# Fitting a nanobody to a helix-turn-helix protein

A glutamate projects from a helix in our target, a bacterial helix-turn-helix domain-containing protein. The binder is a nanobody, numbered sequentially rather than by an antibody scheme. All structures and binding effects here are computational predictions, not experimental measurements.

Target: MTSLSSQERTVIQTLLELNYSVRAIARFIKRSPSTVSIEIHQVTPYKAEVAHALALKKRHLPGRHDTLTPAIAVFLNHHIGILKWSPETAAHVLGLPFKTIYNWLNAGRLKLSLADLPDKG

Starting nanobody: QVQLVESGGGLVQAGGSLRLSCAASGFTSSPNAMGWYRQAPGKQRELVAAISGYGGTTYADFVKGRFTISRGNAKNTVYLQMNSLSVEDTAVYYCATSAYDPRSGEVEMYWGQGTQVTVSS

Predicted structure:
């Protein structure tokens, strides 16, 4: 079947925020419960923006990304600098330890500063 | 403490329009999603529309483009613009949201008392 759309991911997030079960969400969007369950468990807590970025990464940036390429730098500068993601979220999507992103930042290899980073608990 | 207050219901002729409002107060943090539900006599309560904390919208299939949910600049306020109303839309309309309740330690659903919408032919 077709992959989930950005709109479908937004609906999933909205209904999760309203405390819907996987089966109720699946019925609402007319998808299988398995499809919804797999989607929801890609990131915890579920955020449609992050899940969509994971899908795009699979299509455009396959494999491991432990070398800082221009494409990876663009991804990080946009998602952390513009979208205000935590380095942990960005690392999760790229399949990297989040310390790798901090190492690149501290080495001056990104167009970001420590002030661009969100506060974390 | 937590309150959801609906307004804007009333009597309207078929083909007419109404705008419902819901104000939420008493939450310790901003609620995630807010939604409109309806219940006609003898029927189960059903989702009409919902809006996520990030602005994404969801509509039940029976809405068919006739209703629009929006969030106001005031934090916990949502609106439901209802156009092209038919007798089948007659119901009590409820505002709802979910939020973490530290007293119970769980995410709880909160409901308003409802506002009557009556569509005459």
């Amino acid at each position: 079947m077709t992959s989930l759309s950005s709109q479908e991911r937004t609906v999933i997030q909205t209904l999760l925020e309203l405390n819907y079960s996987v089966r109720a969400i699946a019925r609402f969007i007319k998808r299988s419960p398995s499809t919804v369950s797999i989607e929801i468990h890609q990131v915890t807590p579920y955020k449609a923006e992050v899940a969509h970025a994971l899908a795009l990464k699979k299509r455009h940036l396959p494999g491991r990304h432990d070398t800082l390429t221009p494409a990876i730098a663009v991804f990080l500068n946009h998602h952390i600098g513009i979208l205000k993601w935590s380095p942990e979220t960005a690392a999760h999507v790229l399949g990297l330890p989040f310390k790798t992103i901090y190492n690149w930042l501290n080495a001056g290899r990104l167009k970001l500063s420590l002030a661009d980073l969100p506060d974390k608990g | 403490q937590v309150q959801l207050v609906e307004s804007g219901g009333g009597l309207v002729q078929a083909g007419g329009s109404l705008r419902l409002s819901c104000a939420a107060s008493g939450f310790t943090s901003s609620p995630n999603a807010m939604g409109w539900y309806r219940q006609a006599p003898g029927k189960q309560r059903e989702l009409v529309a919902a809006i996520s904390g990030y602005g994404g919208t969801t509509y039940a299939d029976f809405v068919k483009g006739r209703f629009t949910i929006s969030r106001g600049n005031a934090k916990n306020t949502v609106y439901l613009q209802m156009n092209s109303l038919s007798v089948e839309d007659t119901a009590v309309y409820y505002c709802a949201t979910s939020a973490y309740d530290p007293r119970s330690g769980e995410v709880e659903m909160y409901w308003g008392q409802g506002t009557q919408v009556t569509v005459s032919s």

That glutamate, Glu17, initially hydrogen-bonds with binder Gly53 and Ser98, in the binding loops CDR2 and CDR3. Ala33, in CDR1, rests against it and target Leu18. This design is our first running best.

## Gly53→Phe + Ala96→Lys

The backbone of binder Gly53 bonds to target Glu17, while Ala96 grazes target Leu18. Are these substitutions beneficial, detrimental or neutral?

Detrimental, the prediction says. No reliable pose emerges, so contacts cannot explain the loss, though either larger side chain might crowd the helix.

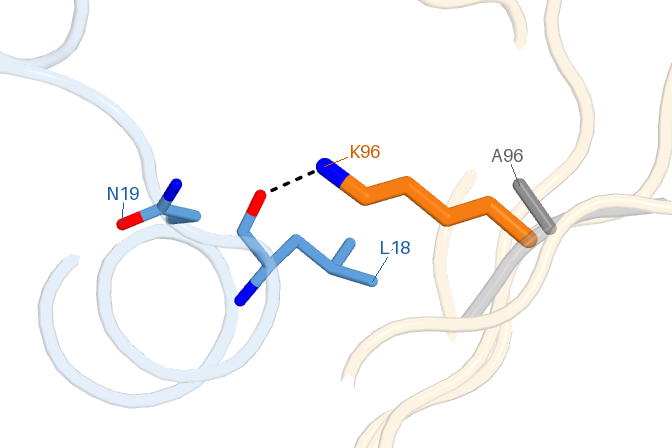
Ala96→Lys near target Leu18 and Asn19, with the old side chain gray, the new one orange and target residues blue. Here and below, any dashes link polar atoms that lie close in one sampled model; the text follows the consensus of the predictions, so the two can differ.

## Ser98→Leu + Glu106→Tyr

Binder Ser98 bonds to the target's Glu17 backbone and touches its Leu18, while Glu106 has no steady contact. Does this variant bind better?

No, predicted binding is far worse, and its placement is uncertain. Leucine has no hydroxyl, so losing that hydrogen bond may contribute.

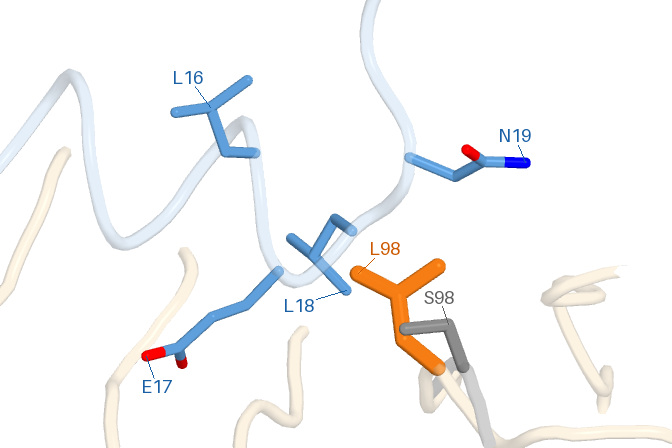
Ser98→Leu overlaid on the earlier pose, near target Glu17 and Leu18.

## Gly56→Ser + Thr97→Ala

Binder Gly56 brushes target Thr10 and Thr14, and Thr97 brushes target Leu18. Is this variant at least as good as the running best?

No, it is predicted to fall far short, with no dependable pose. Such light contacts do not explain why, but loop shape may be involved.

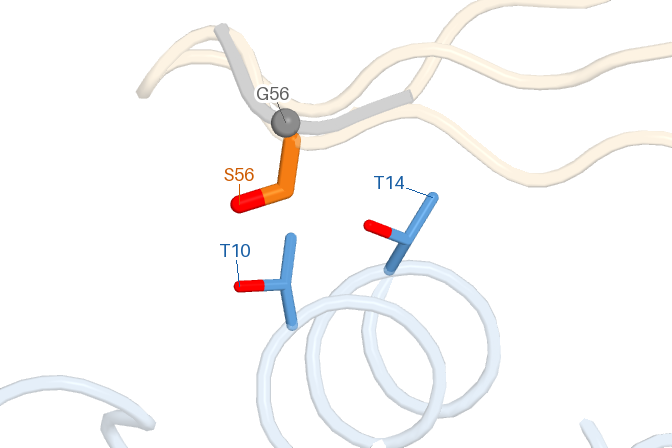
Gly56→Ser overlaid on the earlier pose, near target Thr10 and Thr14.

## Thr58→Val + Val107→Arg

Binder Thr58 lies against target Val11 and Phe28, while Val107 just reaches target Asn19. Is binding stronger or weaker?

Stronger, as modelled, making this the running best. Val58 keeps both contacts and adds target Thr14, while Arg107 skims target Glu17 and Asn19. Binder Thr57 gains a backbone hydrogen bond to target Gln7, and Met109 meets target Asn19. Trading threonine's hydroxyl for a methyl plausibly suits the nonpolar patch, although either substitution could be responsible.

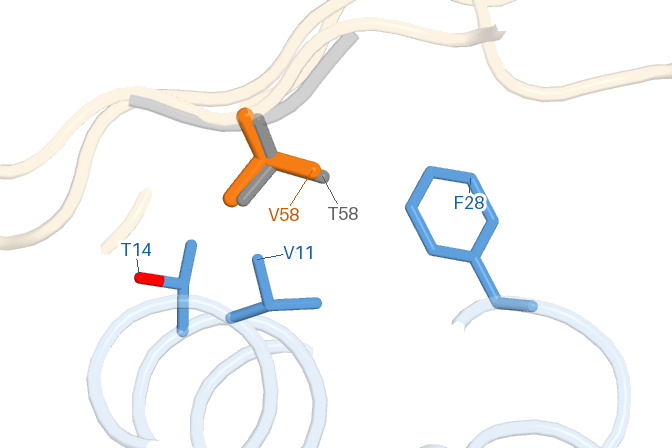
Thr58→Val beside target Val11, Thr14 and Phe28.

## Tyr54→Pro + Ser98→Arg

Binder Tyr54 lightly touches target Gln13 and Lys47, and Ser98 holds the target's Glu17 backbone. How does this variant fare?

It is predicted to fare worse. Pro54 grazes target Gln13 and Glu17. Arg98 leans on target Glu17 and Asn19 but gives up the hydrogen bond and the packing against target Leu18, a likely cost.

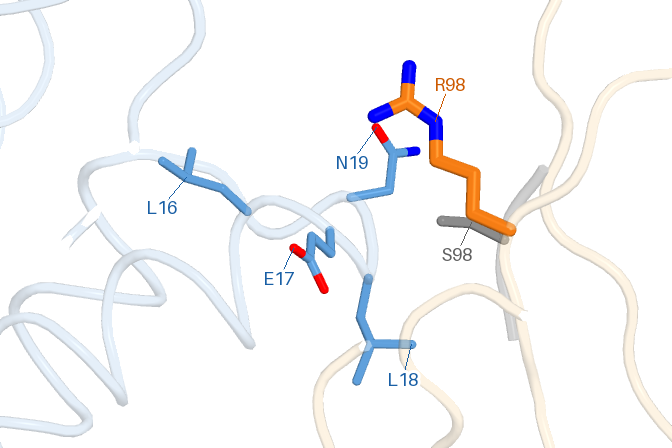
Ser98→Arg beside target Leu16 through Asn19.

## Ser52→Thr + Val58→Phe

Both binder residues touch target Thr14, and Val58 also meets target Val11 and Phe28. Does enlarging them help, harm or change nothing?

It harms predicted binding greatly, leaving no trustworthy pose. There may be little spare room around target Thr14.

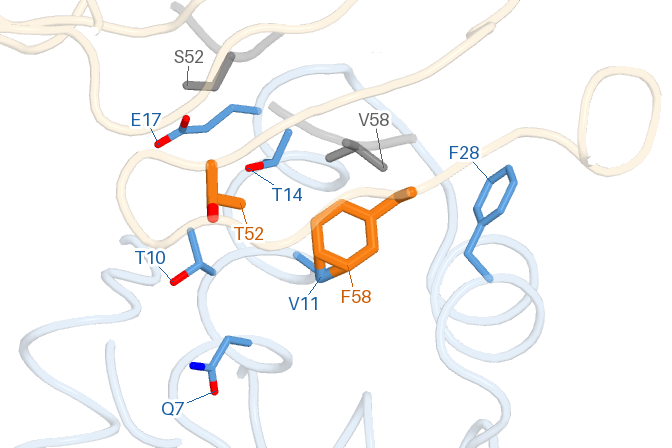
Ser52→Thr + Val58→Phe near target Val11, Thr14 and Phe28.

## Ala50→Gly + Ser98→Thr

Binder Ala50 skims target Thr14 and Leu18, while Ser98 bonds to target Glu17 and touches Leu18. Does binding improve?

Yes, predicted binding rises, and both substitutions carry forward. Thr98 keeps serine's contacts and adds target Asn19, while Gly50's contacts stay light. Target Glu17 gains a hydrogen bond from binder Ser52 and packing from Tyr54, though the contacts recently gained by Thr57 and Met109 disappear. Threonine may help by adding a methyl while retaining the hydroxyl, and glycine may ease the fit.

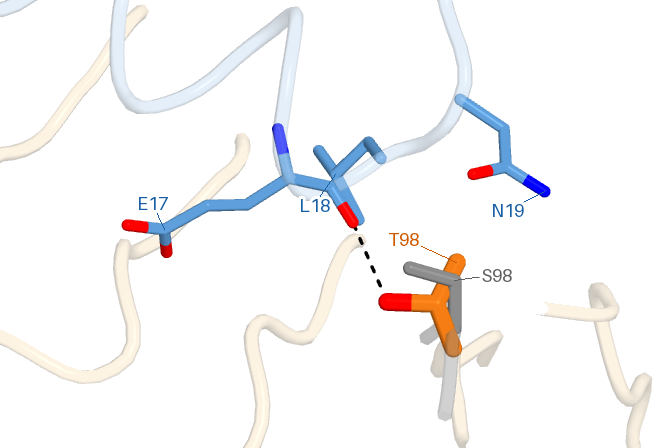
Ser98→Thr beside target Glu17, Leu18 and Asn19.

## Gly35→Tyr + Tyr54→Leu

Binder Gly35 just reaches target Leu18, and Tyr54 now rests on target Glu17 and Lys47. Does this variant at least match the running best?

No, it falls far below in the prediction and has no settled pose. Tyrosine may not fit where glycine sat, or leucine may suit its charged neighbours poorly.

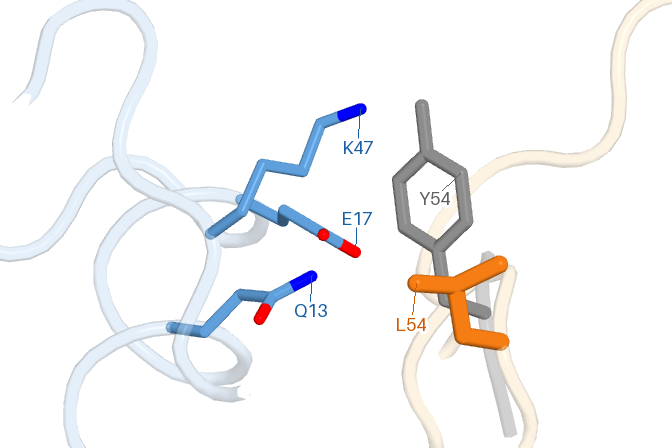
Tyr54→Leu overlaid on the earlier pose, near target Gln13, Glu17 and Lys47.

## Ala33→Leu + Thr98→Val

Binder Ala33 sits against target Glu17 and Leu18, and Thr98 bonds to that glutamate's backbone. Would you expect stronger or weaker binding?

Far weaker, as computed, with no reliable placement. Valine resembles threonine in shape but lacks the hydroxyl, which may matter, although leucine's bulk could equally be responsible.

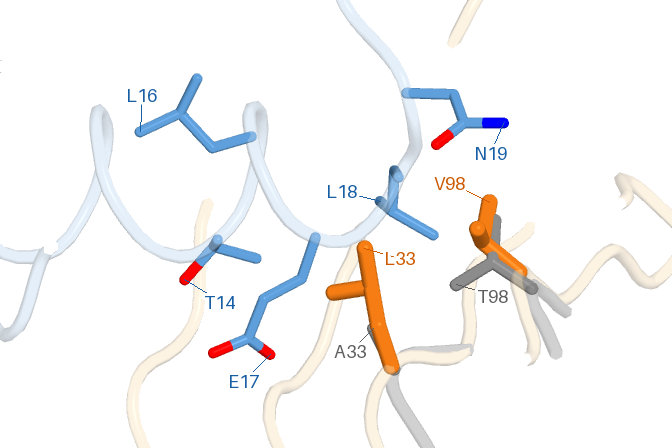
Ala33→Leu + Thr98→Val overlaid on the earlier pose, near target Glu17, Leu18 and Asn19.

## Gly50→Arg + Ile51→Thr

Both binder residues brush target Thr14, and Gly50 also reaches target Leu18. How does this variant compare with the running best?

It fares far worse in the prediction, and its contacts are uncertain. Arginine may force bulk and charge into a tight space, or losing isoleucine may unsettle CDR2.

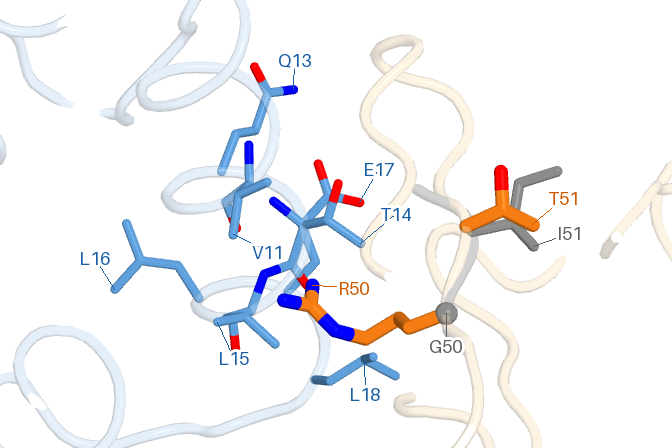
Gly50→Arg + Ile51→Thr overlaid on the earlier pose, near target Thr14 and Leu18.

## Gly53→Ser + Tyr54→Ser

Binder Gly53 bonds through its backbone to target Glu17, while Tyr54 lies against target Glu17 and Lys47. Are two serines beneficial, detrimental or neutral?

Beneficial, as modelled, and this becomes the running best. Ser53 keeps the backbone bond and adds hydrogen bonds to target Glu17 and Lys47, while Ser54 bonds to target Gln13. Binder Ser52 trades its bond to the glutamate for packing against target Gln13. Small hydroxyl side chains appear to suit this polar cluster.

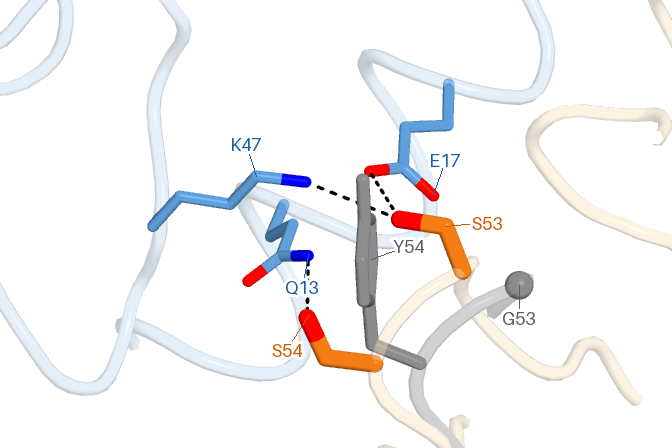
Gly53→Ser + Tyr54→Ser beside target Gln13, Glu17 and Lys47.

## Gly50→Tyr + Glu108→His

Binder Gly50 grazes target Thr14 and Leu18, and Glu108 grazes target Asn19. Does this pair tighten binding?

No, predicted binding drops sharply, without a dependable pose. A ring at position 50 could obstruct the helix, though histidine's part cannot be separated.

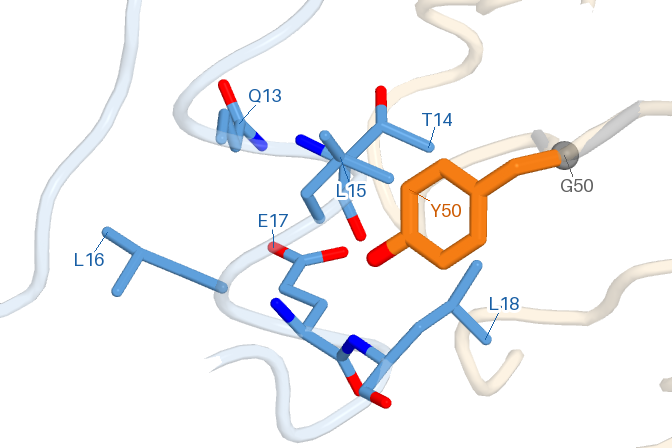
Gly50→Tyr overlaid on the earlier pose, near target Thr14 and Leu18.

## Gly50→Glu + Ser52→Tyr

Binder Gly50 skims target Thr14 and Leu18, while Ser52 nestles against target Gln13 and Thr14. Does this variant clear the bar set by the running best?

No, it is predicted to miss by a wide margin, and its placement is unclear. Crowding is plausible, as is burying a charge beside the target's leucine.

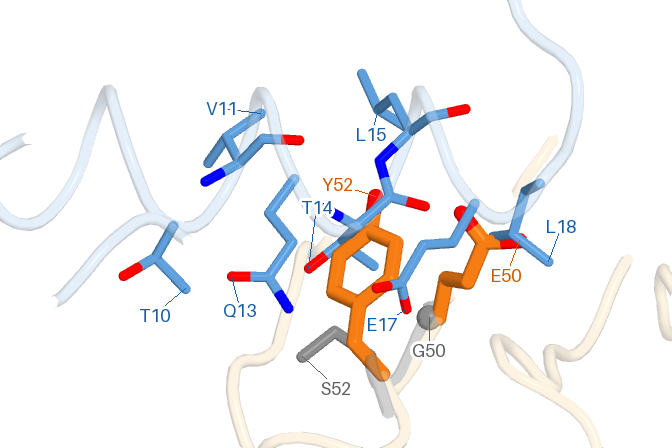
Gly50→Glu + Ser52→Tyr overlaid on the earlier pose, near target Gln13, Thr14 and Leu18.

## Asn32→Asp + Ser53→Tyr

Binder Asn32 now has no steady contact, whereas Ser53 bonds to target Glu17 and Lys47. Stronger or weaker?

Weaker, by prediction. Tyr53 retains only the backbone bond, and Asp32 brushes target Glu17. Other contacts shift, including a new backbone bond from binder Gly56 to target Thr14. Losing serine's bonds, or bringing two negative charges together, may outweigh such gains.

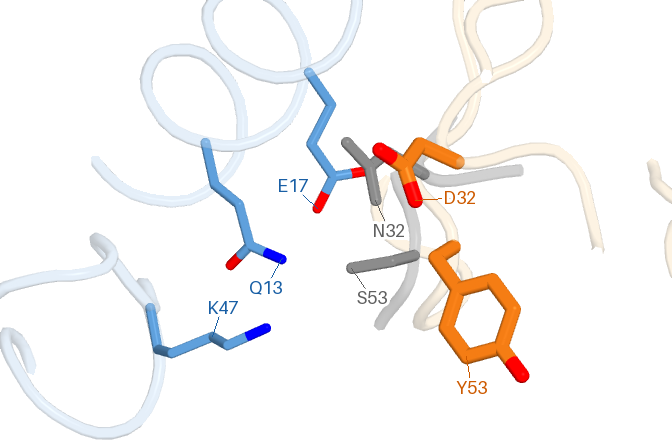
Asn32→Asp + Ser53→Tyr beside target Gln13, Glu17 and Lys47.

## Gly50→Tyr + Ser52→Arg

Binder Gly50 lightly meets target Thr14 and Leu18, and Ser52 rests on target Gln13 and Thr14. How does this pair fare?

Far worse, as computed, with no trustworthy pose. Either large side chain might keep CDR2 from approaching the helix.

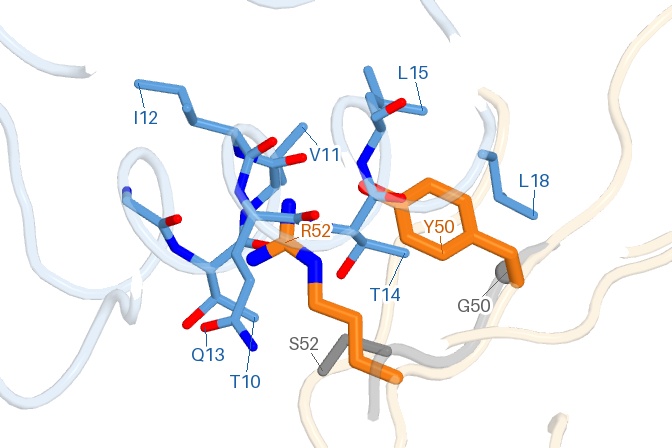
Gly50→Tyr + Ser52→Arg overlaid on the earlier pose, near target Gln13, Thr14 and Leu18.

## What this target wants

The best design overall carries Ala50→Gly + Gly53→Ser + Tyr54→Ser + Thr58→Val + Ser98→Thr + Val107→Arg. It is predicted to bind far better than the start, with a confidently modelled interface.

Final nanobody: QVQLVESGGGLVQAGGSLRLSCAASGFTSSPNAMGWYRQAPGKQRELVAGISSSGGTVYADFVKGRFTISRGNAKNTVYLQMNSLSVEDTAVYYCATTAYDPRSGEREMYWGQGTQVTVSS

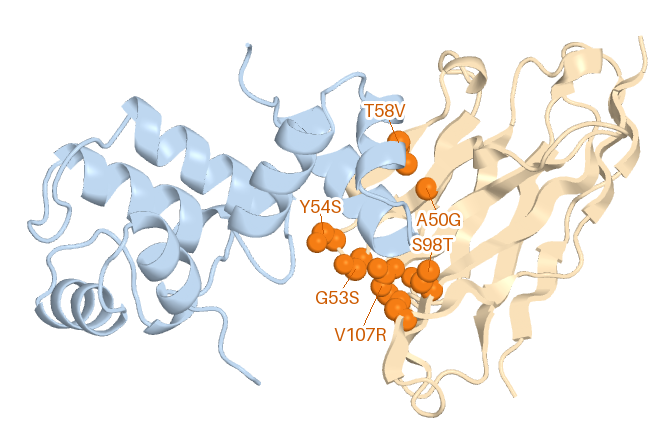
The final complex, with the target pale blue, the binder pale orange and side chains that differ from the start as orange spheres.

The predictions favor small hydroxyl side chains around target Glu17. Serines at binder positions 53 and 54 bond to the target's Gln13, Glu17 and Lys47 cluster, and threonine at 98 holds the glutamate's backbone. In the final model, Arg107 also bonds to the target's Leu16 backbone and, through its own backbone, to target Asn19.

Nonpolar packing completes the interface. Binder Val58 covers target Val11, Thr14 and Phe28, binder Leu47 also meets that phenylalanine, and binder Ala33 and Met109 rest on target Leu18.

Because substitutions come in pairs, each rule for a single position is an inference. Still, the predictions favor keeping binder positions 50 and 52 small, avoiding aromatic rings at 53 and 58, and preserving the hydroxyl at 98.